Researcher: The target is the lysozyme inhibitor LprI N-terminal domain-containing protein from Hyphomicrobiaceae: MIKMFYARSVIRPTAVAVLLALSTSAMTVSSAQAASHPSFNCRYADHITEYAICSSYWLGKLDRRMAYWFRKSMIRARHFGYARQERHEQRAWLRQRKACGGYKKCIARKYRQRIRILRNRATHV

The starting binder is a nanobody: EVQLVESGGGLVQPGGSLRLSCVGSGRTSSINSMGWYRQAPGQEPEFLARIYSRSLTFYADSVKGRFTISRDLAKSTVYLQMDYLKPEDTAVYYCNADLNDKFDEAWGQGTQVTVSS

This is the structural model for those sequences.
């Protein structure tokens, strides 16, 4: 099962087809809290950082915000001819996020910093 | 609300083994997962290992195959078995617990591990 980008999909925290996204053997969520809804497919999470995001409602929310602003920044980057640089910076940022391991405060800080950068680029300010 | 105390650090020769322990106290029922980090002077902690359940563990690539994390839920204790130790493993080792609240966590005071030739 493939989790879509934010296109038309209505993914709700409480009524989650995301049950599709969680592999029973690869991901055991110890909390019965509201499900995480990041922009990537949690069924294929295979390192501690992605698992931490998939097991936290708050980190899933931050990931969706980052993904939204990355899409917006890419629209401008394609229009002004720097899309390759924007993709490169995004890959580098994903490595910085991975370096947090499972430390949720580190991951949240990386998301907040990245969202500010992407929003500023997307809005020309 | 949750306190963590590390023990088991010390001096060991290269190639040797050491087992660290981290004992939790206080409201330990709020612990969601426990993990180990190490810190070089002037740097942020480096992730080593984390355990969510007996069968759900994660390791940094730098320590896979040499370090083993385990947990005794009845005693609110997590262990780090460290084998084939190298001089670059010299650091202060910290225990961390994720709590059930949003981003709440607990850190221990650290235990020194020194691997010297």
């Amino acid at each position: 099962m493939i989790k879509m980008f934010y296109a038309r999909s209505v993914i709700r925290p409480t009524a989650v087809a995301v049950l599709l996204a969680l592999s029973t053997s690869a991901m055991t969520v110890s909390s019965a809290q509201a499900a995480s809804h990041p922009s990537f497919n949690c069924r294929y999470a295979d390192h501690i950082t992605e698992y931490a995001i998939c097991s936290s409602y708050w980190l899933g929310k931050l990931d969706r915000r980052m993904a939204y602003w990355f899409r917006k920044s890419m629209i401008r980057a394609r229009h002004f001819g720097y899309a390759r640089q924007e993709r490169h910076e995004q890959r580098a940022w994903l490595r910085q996020r991975k370096a947090c391991g499972g430390y949720k405060k580190c991951i949240a800080r990386k998301y907040r910093q990245r969202i500010r950068i992407l929003r500023n680029r997307a809005t020309h300010v | 609300e949750v306190q963590l105390v590390e023990s088991g650090g010390g001096l060991v020769q290269p190639g040797g083994s050491l087992r660290l322990s981290c004992v939790g106290s206080g409201r330990t029922s709020s612990i969601n997962s426990m993990g180990w980090y190490r810190q070089a002077p002037g740097q942020e902690p480096e992730f080593l290992a984390r355990i969510y359940s007996r069968s759900l563990t994660f390791y940094a690539d730098s320590v896979k195959g040499r370090f083993t994390i385990s947990r005794d839920l009845a005693k609110s204790t997590v262990y780090l078995q460290m084998d084939y130790l190298k001089p670059e493993d010299t650091a202060v080792y910290y225990c961390n617990a994720d709590l059930n609240d949003k981003f709440d966590e607990a850190w221990g005071q650290g235990t020194q591990v020194t691997v010297s030739s």

Modeller: All structures and outcomes here are computed predictions, not measurements.

Researcher: Numbering sequentially along each chain, take asparagine in place of Phe103 and isoleucine in place of Glu105, in the binder's CDR3 loop. True or false: predicted binding weakens.

Modeller: True, it weakens. Neither the starting parent nor this variant docks convincingly, so contacts can't explain why.

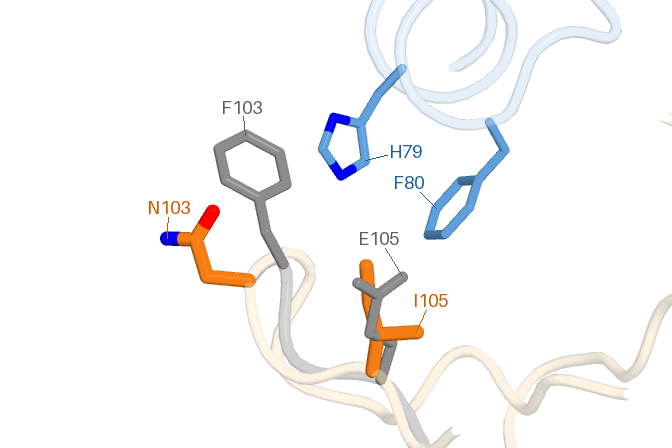
Binder Asn103 and Ile105 near target His79 and Phe80, with the parent overlaid on the variant's pose; old side chains are gray, new ones orange and target residues blue. Throughout, dashed lines are the polar contacts of just the one model drawn; the description keeps to bonds found in a majority of the models.

Researcher: Could alanine in place of Phe58 in CDR2, with leucine in place of Glu105, boost affinity?

Modeller: No, predicted binding falls. The binder gives up an aromatic ring and a charge, but its placement stays uncertain, and neither loss can be singled out.

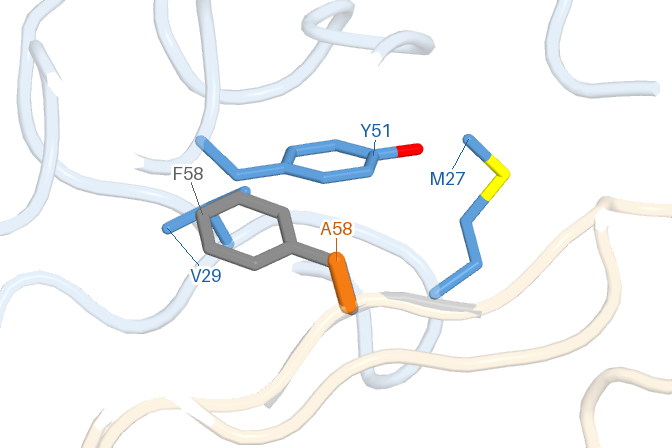
Alanine replacing binder Phe58 near target Met27, Val29 and Tyr51, with the parent overlaid on the variant's pose.

Researcher: Is a variant with aspartate in place of Asn32 in CDR1 and phenylalanine in place of Leu56 in CDR2 stronger than the parent?

Modeller: No, it's modelled as weaker. The added charge and ring yield no reliable docking, so the cause is unclear.

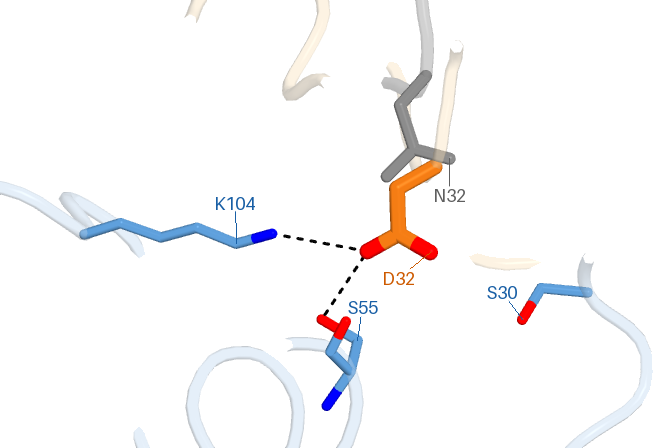
Aspartate replacing binder Asn32, with target Ser30, Ser55 and Lys104.

Researcher: True or false: aspartate in place of Asn32, with leucine in place of Tyr52 in CDR2, would cost some binding.

Modeller: True, a loss is predicted, again without a trustworthy interface. Both variants with Asp32 fare worse, but each has a second substitution that could be responsible.

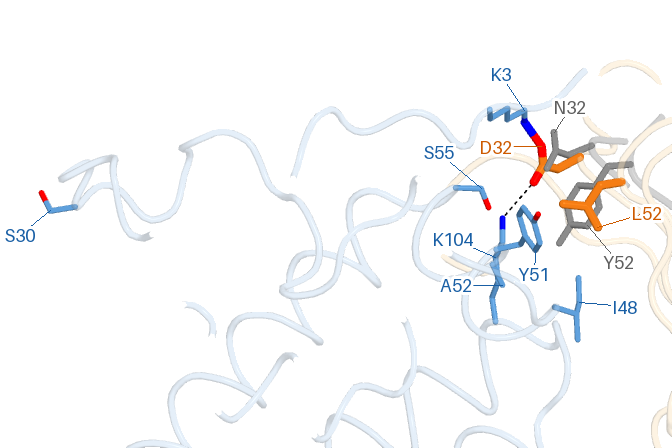
Binder Leu52 and Asp32, with target residues including Ile48, Tyr51 and Lys104.

Researcher: True or false: serine in place of Phe103, on its own, weakens the binder.

Modeller: True, in the prediction. The docking remains unresolved, but this substitution stands alone, suggesting that a small polar group is a poor replacement for that large hydrophobic ring.

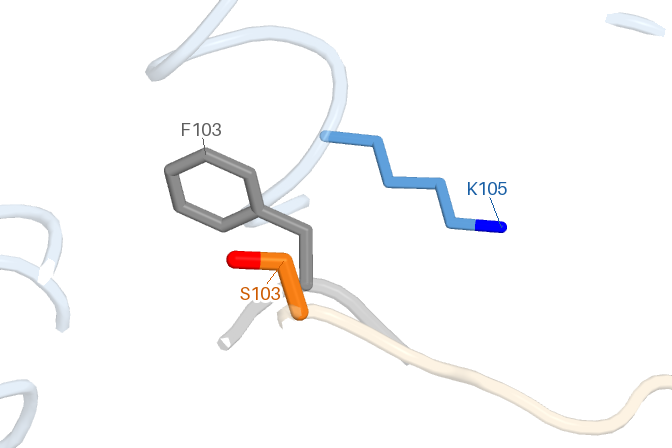
Serine replacing binder Phe103 near target Lys105, with the parent overlaid on the variant's pose.

Researcher: Could phenylalanine in place of Leu56, with leucine in place of Phe103, improve binding?

Modeller: No, it's expected to reduce it. Leucine keeps position 103 greasy but loses the flat ring. That may matter, though Phe56 comes with it and there are no dependable contacts to compare.

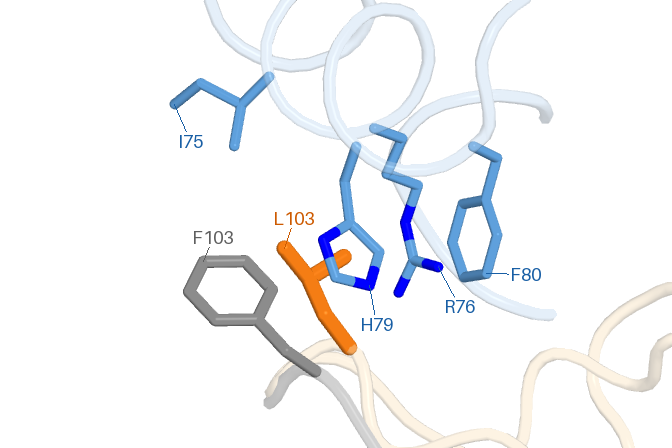
Leucine replacing binder Phe103 near target Ile75, Arg76, His79 and Phe80, with the parent overlaid on the variant's pose.

Researcher: Does glutamine in place of Tyr52 give a stronger binder than the parent?

Modeller: No, a weaker one by prediction. A flexible amide seems to serve less well than tyrosine here, although the uncertain docking doesn't show why.

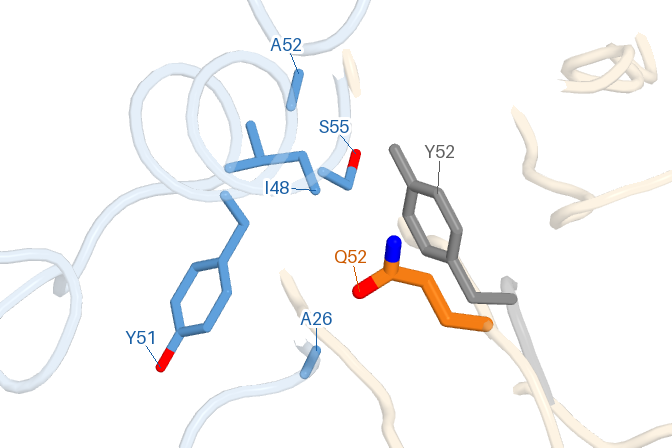
Glutamine replacing binder Tyr52, with target residues including Ile48, Tyr51 and Ala52.

Researcher: True or false: tryptophan in place of Phe103 would sacrifice some binding.

Modeller: False; predicted binding holds about level. The binder still finds no settled position, but the contrast with serine suggests that 103 prefers a large aromatic side chain. The starting design remains the parent.

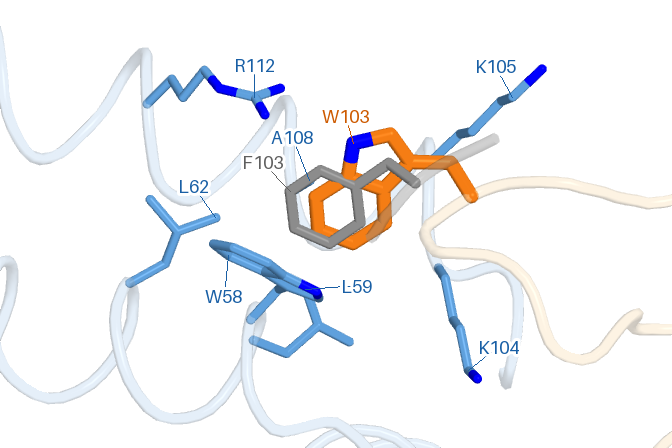
Tryptophan replacing binder Phe103, with target residues including Trp58, Leu59 and Leu62.

Researcher: True or false: aspartate in place of Glu105 makes the binder weaker.

Modeller: False, it's predicted to be far stronger. A well-defined complex now appears, with binder Asp105 hydrogen-bonding to target Tyr103 and forming a salt bridge with target Lys105. Aspartate has the same charge on a side chain one carbon shorter, which probably holds the carboxylate where both partners can reach it. This variant becomes the parent.

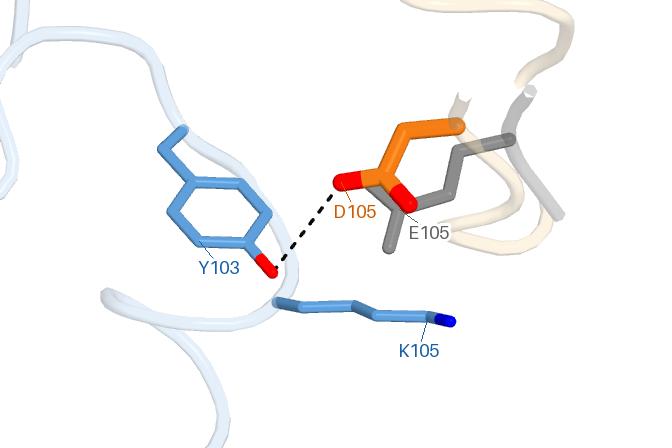
Aspartate replacing binder Glu105, with target Tyr103 and Lys105.

Researcher: Could valine in place of Asp105 raise affinity?

Modeller: No, predicted binding drops sharply, and the defined docking is lost. Valine's side chain can neither accept a hydrogen bond from target Tyr103 nor pair with target Lys105. Together with the glutamate result, that suggests both charge and length matter. Asp105 stays.

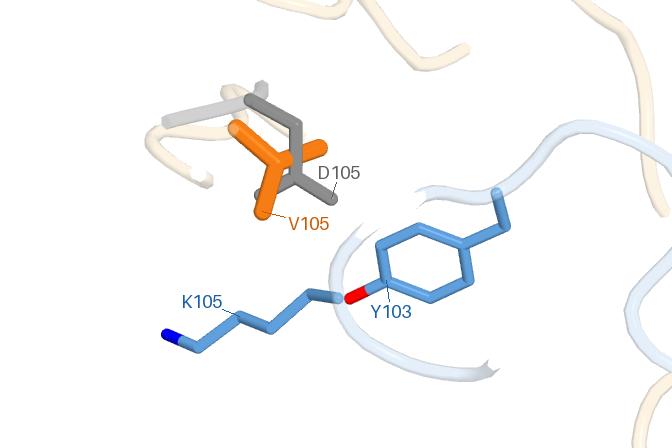
Valine replacing binder Asp105, with target Tyr103 and Lys105.

Researcher: Is a variant with histidine in place of Asp101, in CDR3, stronger than the parent?

Modeller: No, they're about equivalent in the prediction. Asp101 only grazes target Ser55 through Trp58 and Lys104. Histidine makes no lasting contact, and the binder shifts position. There seems to be little here to lose, and the parent keeps Asp101.

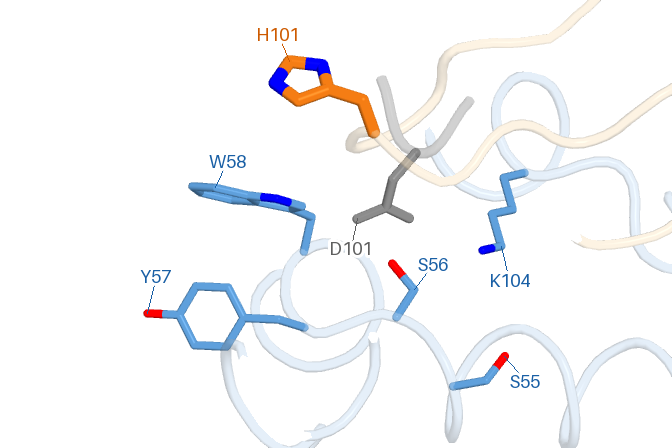
Histidine replacing binder Asp101, with target Ser55, Ser56, Tyr57, Trp58 and Lys104.

Researcher: True or false: asparagine in place of Asp98, also in CDR3, would cost binding.

Modeller: False; predicted binding improves. Asp98 lies against target Lys104 and forms a salt bridge with it, whereas neutral Asn98 hydrogen-bonds to the backbone of target Gly102.

Its neighbours adjust too. Binder Lys102 and Phe103 gain backbone hydrogen bonds to target Lys104, and Phe103 loses contact with target Ala108. The salt bridge to target Lys105 passes from binder Asp105 to Asp104. The new hydrogen bonds plausibly outweigh the lost ion pair with Lys104, and Asn98 is carried forward.

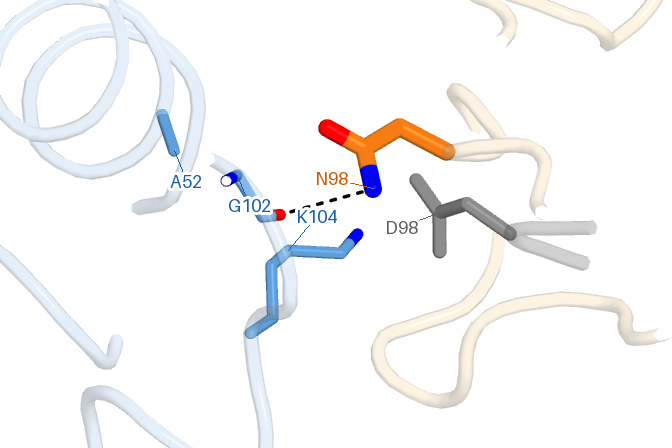
Asparagine replacing binder Asp98, with target Ala52, Gly102 and Lys104.

Researcher: True or false: proline in place of Tyr52, with lysine in place of Leu56, weakens binding.

Modeller: False, the model favors the pair. Both old side chains rest on target Tyr51. Pro52 instead sits against target Ile48, which binder Phe47 stops touching, and Lys56 has no consistent partner. Proline's compact, rigid ring may help seat CDR2 against this helix, but neither substitution can take the credit alone. Both join the parent.

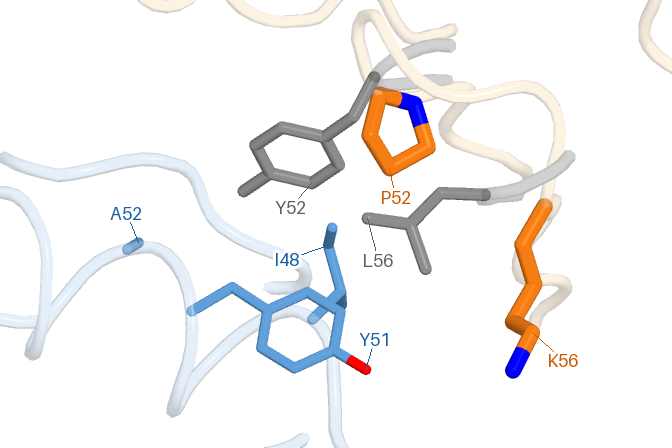
Binder Pro52 and Lys56, with target Ile48, Tyr51 and Ala52.

Researcher: Could glutamate in place of Asp101 strengthen binding?

Modeller: No, it's predicted to weaken it greatly, and the docking becomes unreliable. Asp101 has no persistent target contact in this parent, and histidine is tolerated there in an earlier one, so the contacts don't explain the drop. Asp101 stays.

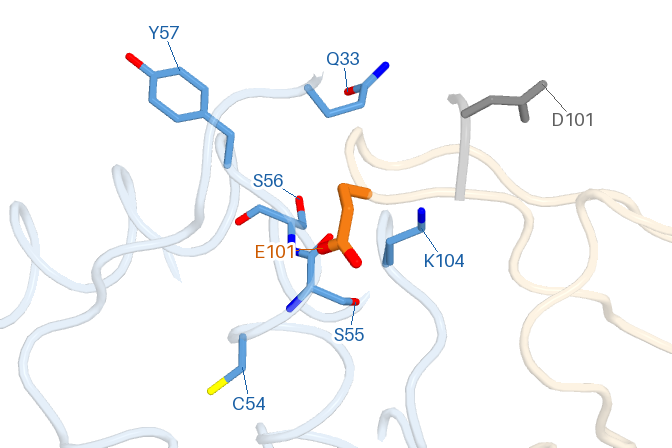
Glutamate replacing binder Asp101, overlaid on the parent's pose, with target residues including Ser55, Tyr57 and Lys104.

Researcher: Is a variant with aspartates in place of Ser33 in CDR1 and Ser55 in CDR2 stronger than the parent?

Modeller: Yes, it's computed to be stronger, though neither position holds a contact before or after. Elsewhere, binder Phe47 regains target Ile48, Pro52 reaches target Tyr51, and Asn96 settles against target Tyr103. Binder Tyr37 loses its packing and hydrogen bond with that tyrosine, and Leu99 loses a backbone hydrogen bond to target Lys104.

The benefit looks indirect, perhaps from reshaped loops or from attraction to a target rich in lysine and arginine. The two aspartates are carried forward together.

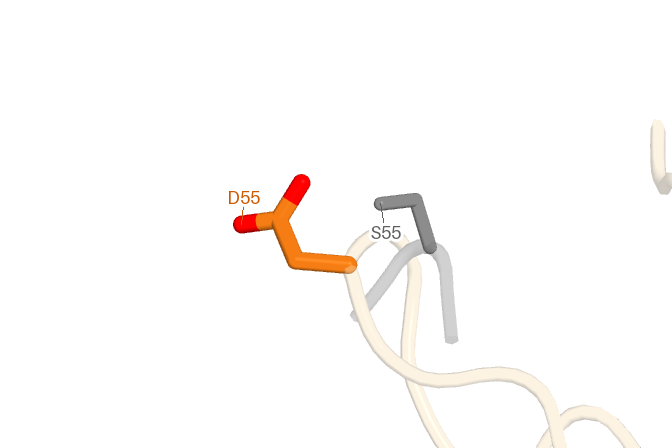
Aspartate replacing binder Ser55, with no target residue close enough to draw.

Researcher: True or false: serine in place of Arg50 in CDR2, with glycine in place of Phe103, would cost binding.

Modeller: True, the predicted loss is large, and no credible docking remains. In the parent, Arg50 lies against target Ile48 and Gly102 and hydrogen-bonds to the backbone of Gly101. Phe103 nestles among target Trp58, Leu59, Leu62, Lys104, Lys105 and Ala108. Serine probably lacks arginine's reach, and glycine has no side chain to cover that largely hydrophobic patch. Either could drive the loss, and neither is kept.

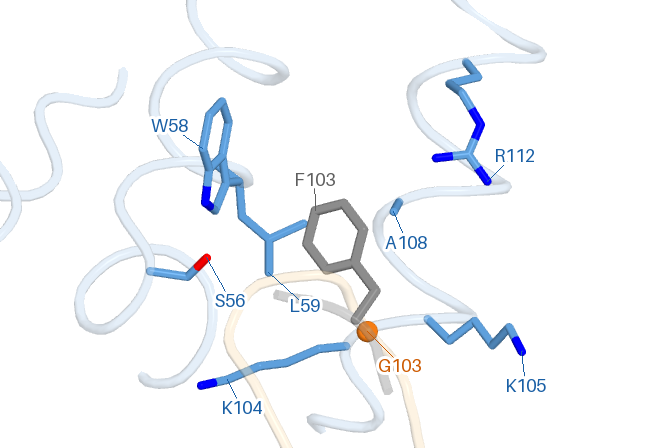
Glycine replacing binder Phe103, overlaid on the parent's pose, with target residues including Trp58, Leu59 and Ala108.

Researcher: True or false: aspartate in place of Asn32, with arginine in place of Lys102 in CDR3, weakens the binder.

Modeller: False; predicted binding barely shifts. Position 32 only brushes target Lys104 either way. Arginine rests on target Trp58 as lysine does, and both are long, positive side chains suited to lying along an aromatic ring. The parent is unchanged.

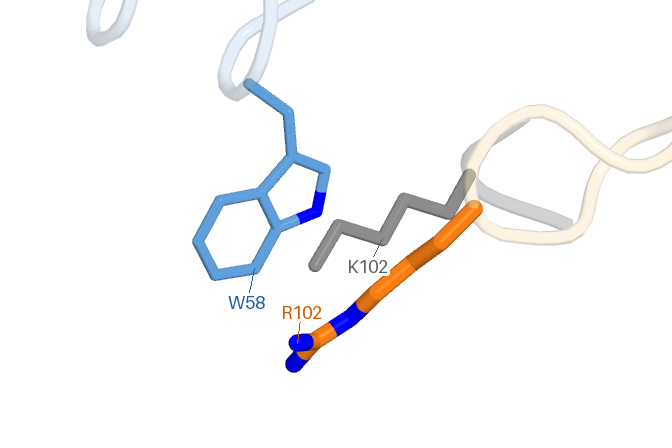
Arginine replacing binder Lys102, with target Trp58.

Researcher: Which design comes out best overall?

Modeller: The one with Asp33, Pro52, Asp55, Lys56, Asn98 and Asp105. It has a well-defined modelled interface and is predicted to bind far better than the start: EVQLVESGGGLVQPGGSLRLSCVGSGRTSSINDMGWYRQAPGQEPEFLARIPSRDKTFYADSVKGRFTISRDLAKSTVYLQMDYLKPEDTAVYYCNANLNDKFDDAWGQGTQVTVSS

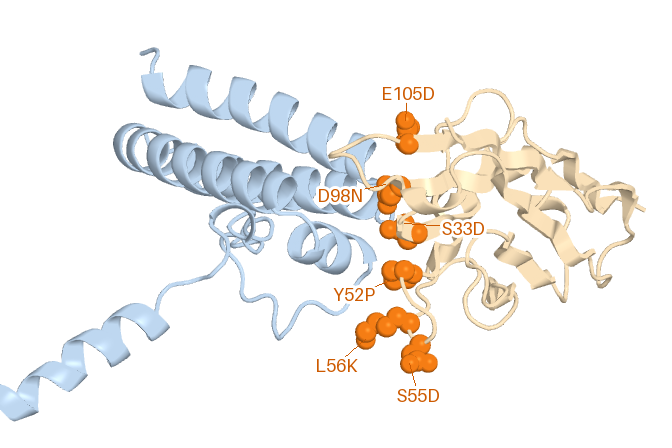
The final complex, with the target pale blue, the binder pale orange and side chains that differ from the start as orange spheres.

Researcher: What does this target want from a binder?

Modeller: The predictions favor a short acid at binder position 105, which in the final complex pairs with target Lys105 and hydrogen-bonds to target Tyr103. Binder Asn96 and Trp107 also rest on that tyrosine. Position 103 suits a large aromatic over target Trp58, Leu59 and Leu62, with a long basic side chain at 102 against Trp58.

The target's backbone from Cys100 to Lys104 offers hydrogen bonds, taken up by binder Tyr37, Arg50 and a neutral amide at 98. Binder Phe47, Pro52, Lys56 and Phe58 together cover target Ile48 and Tyr51, mostly with rings. Aspartates at 33 and 55 are favored as a pair, apparently indirectly.

The predictions argue against valine or the longer glutamate at 105, small residues at 103, and shrinking Arg50 and Phe103 together. They also disfavor glutamate at 101, even though that position hardly meets the target.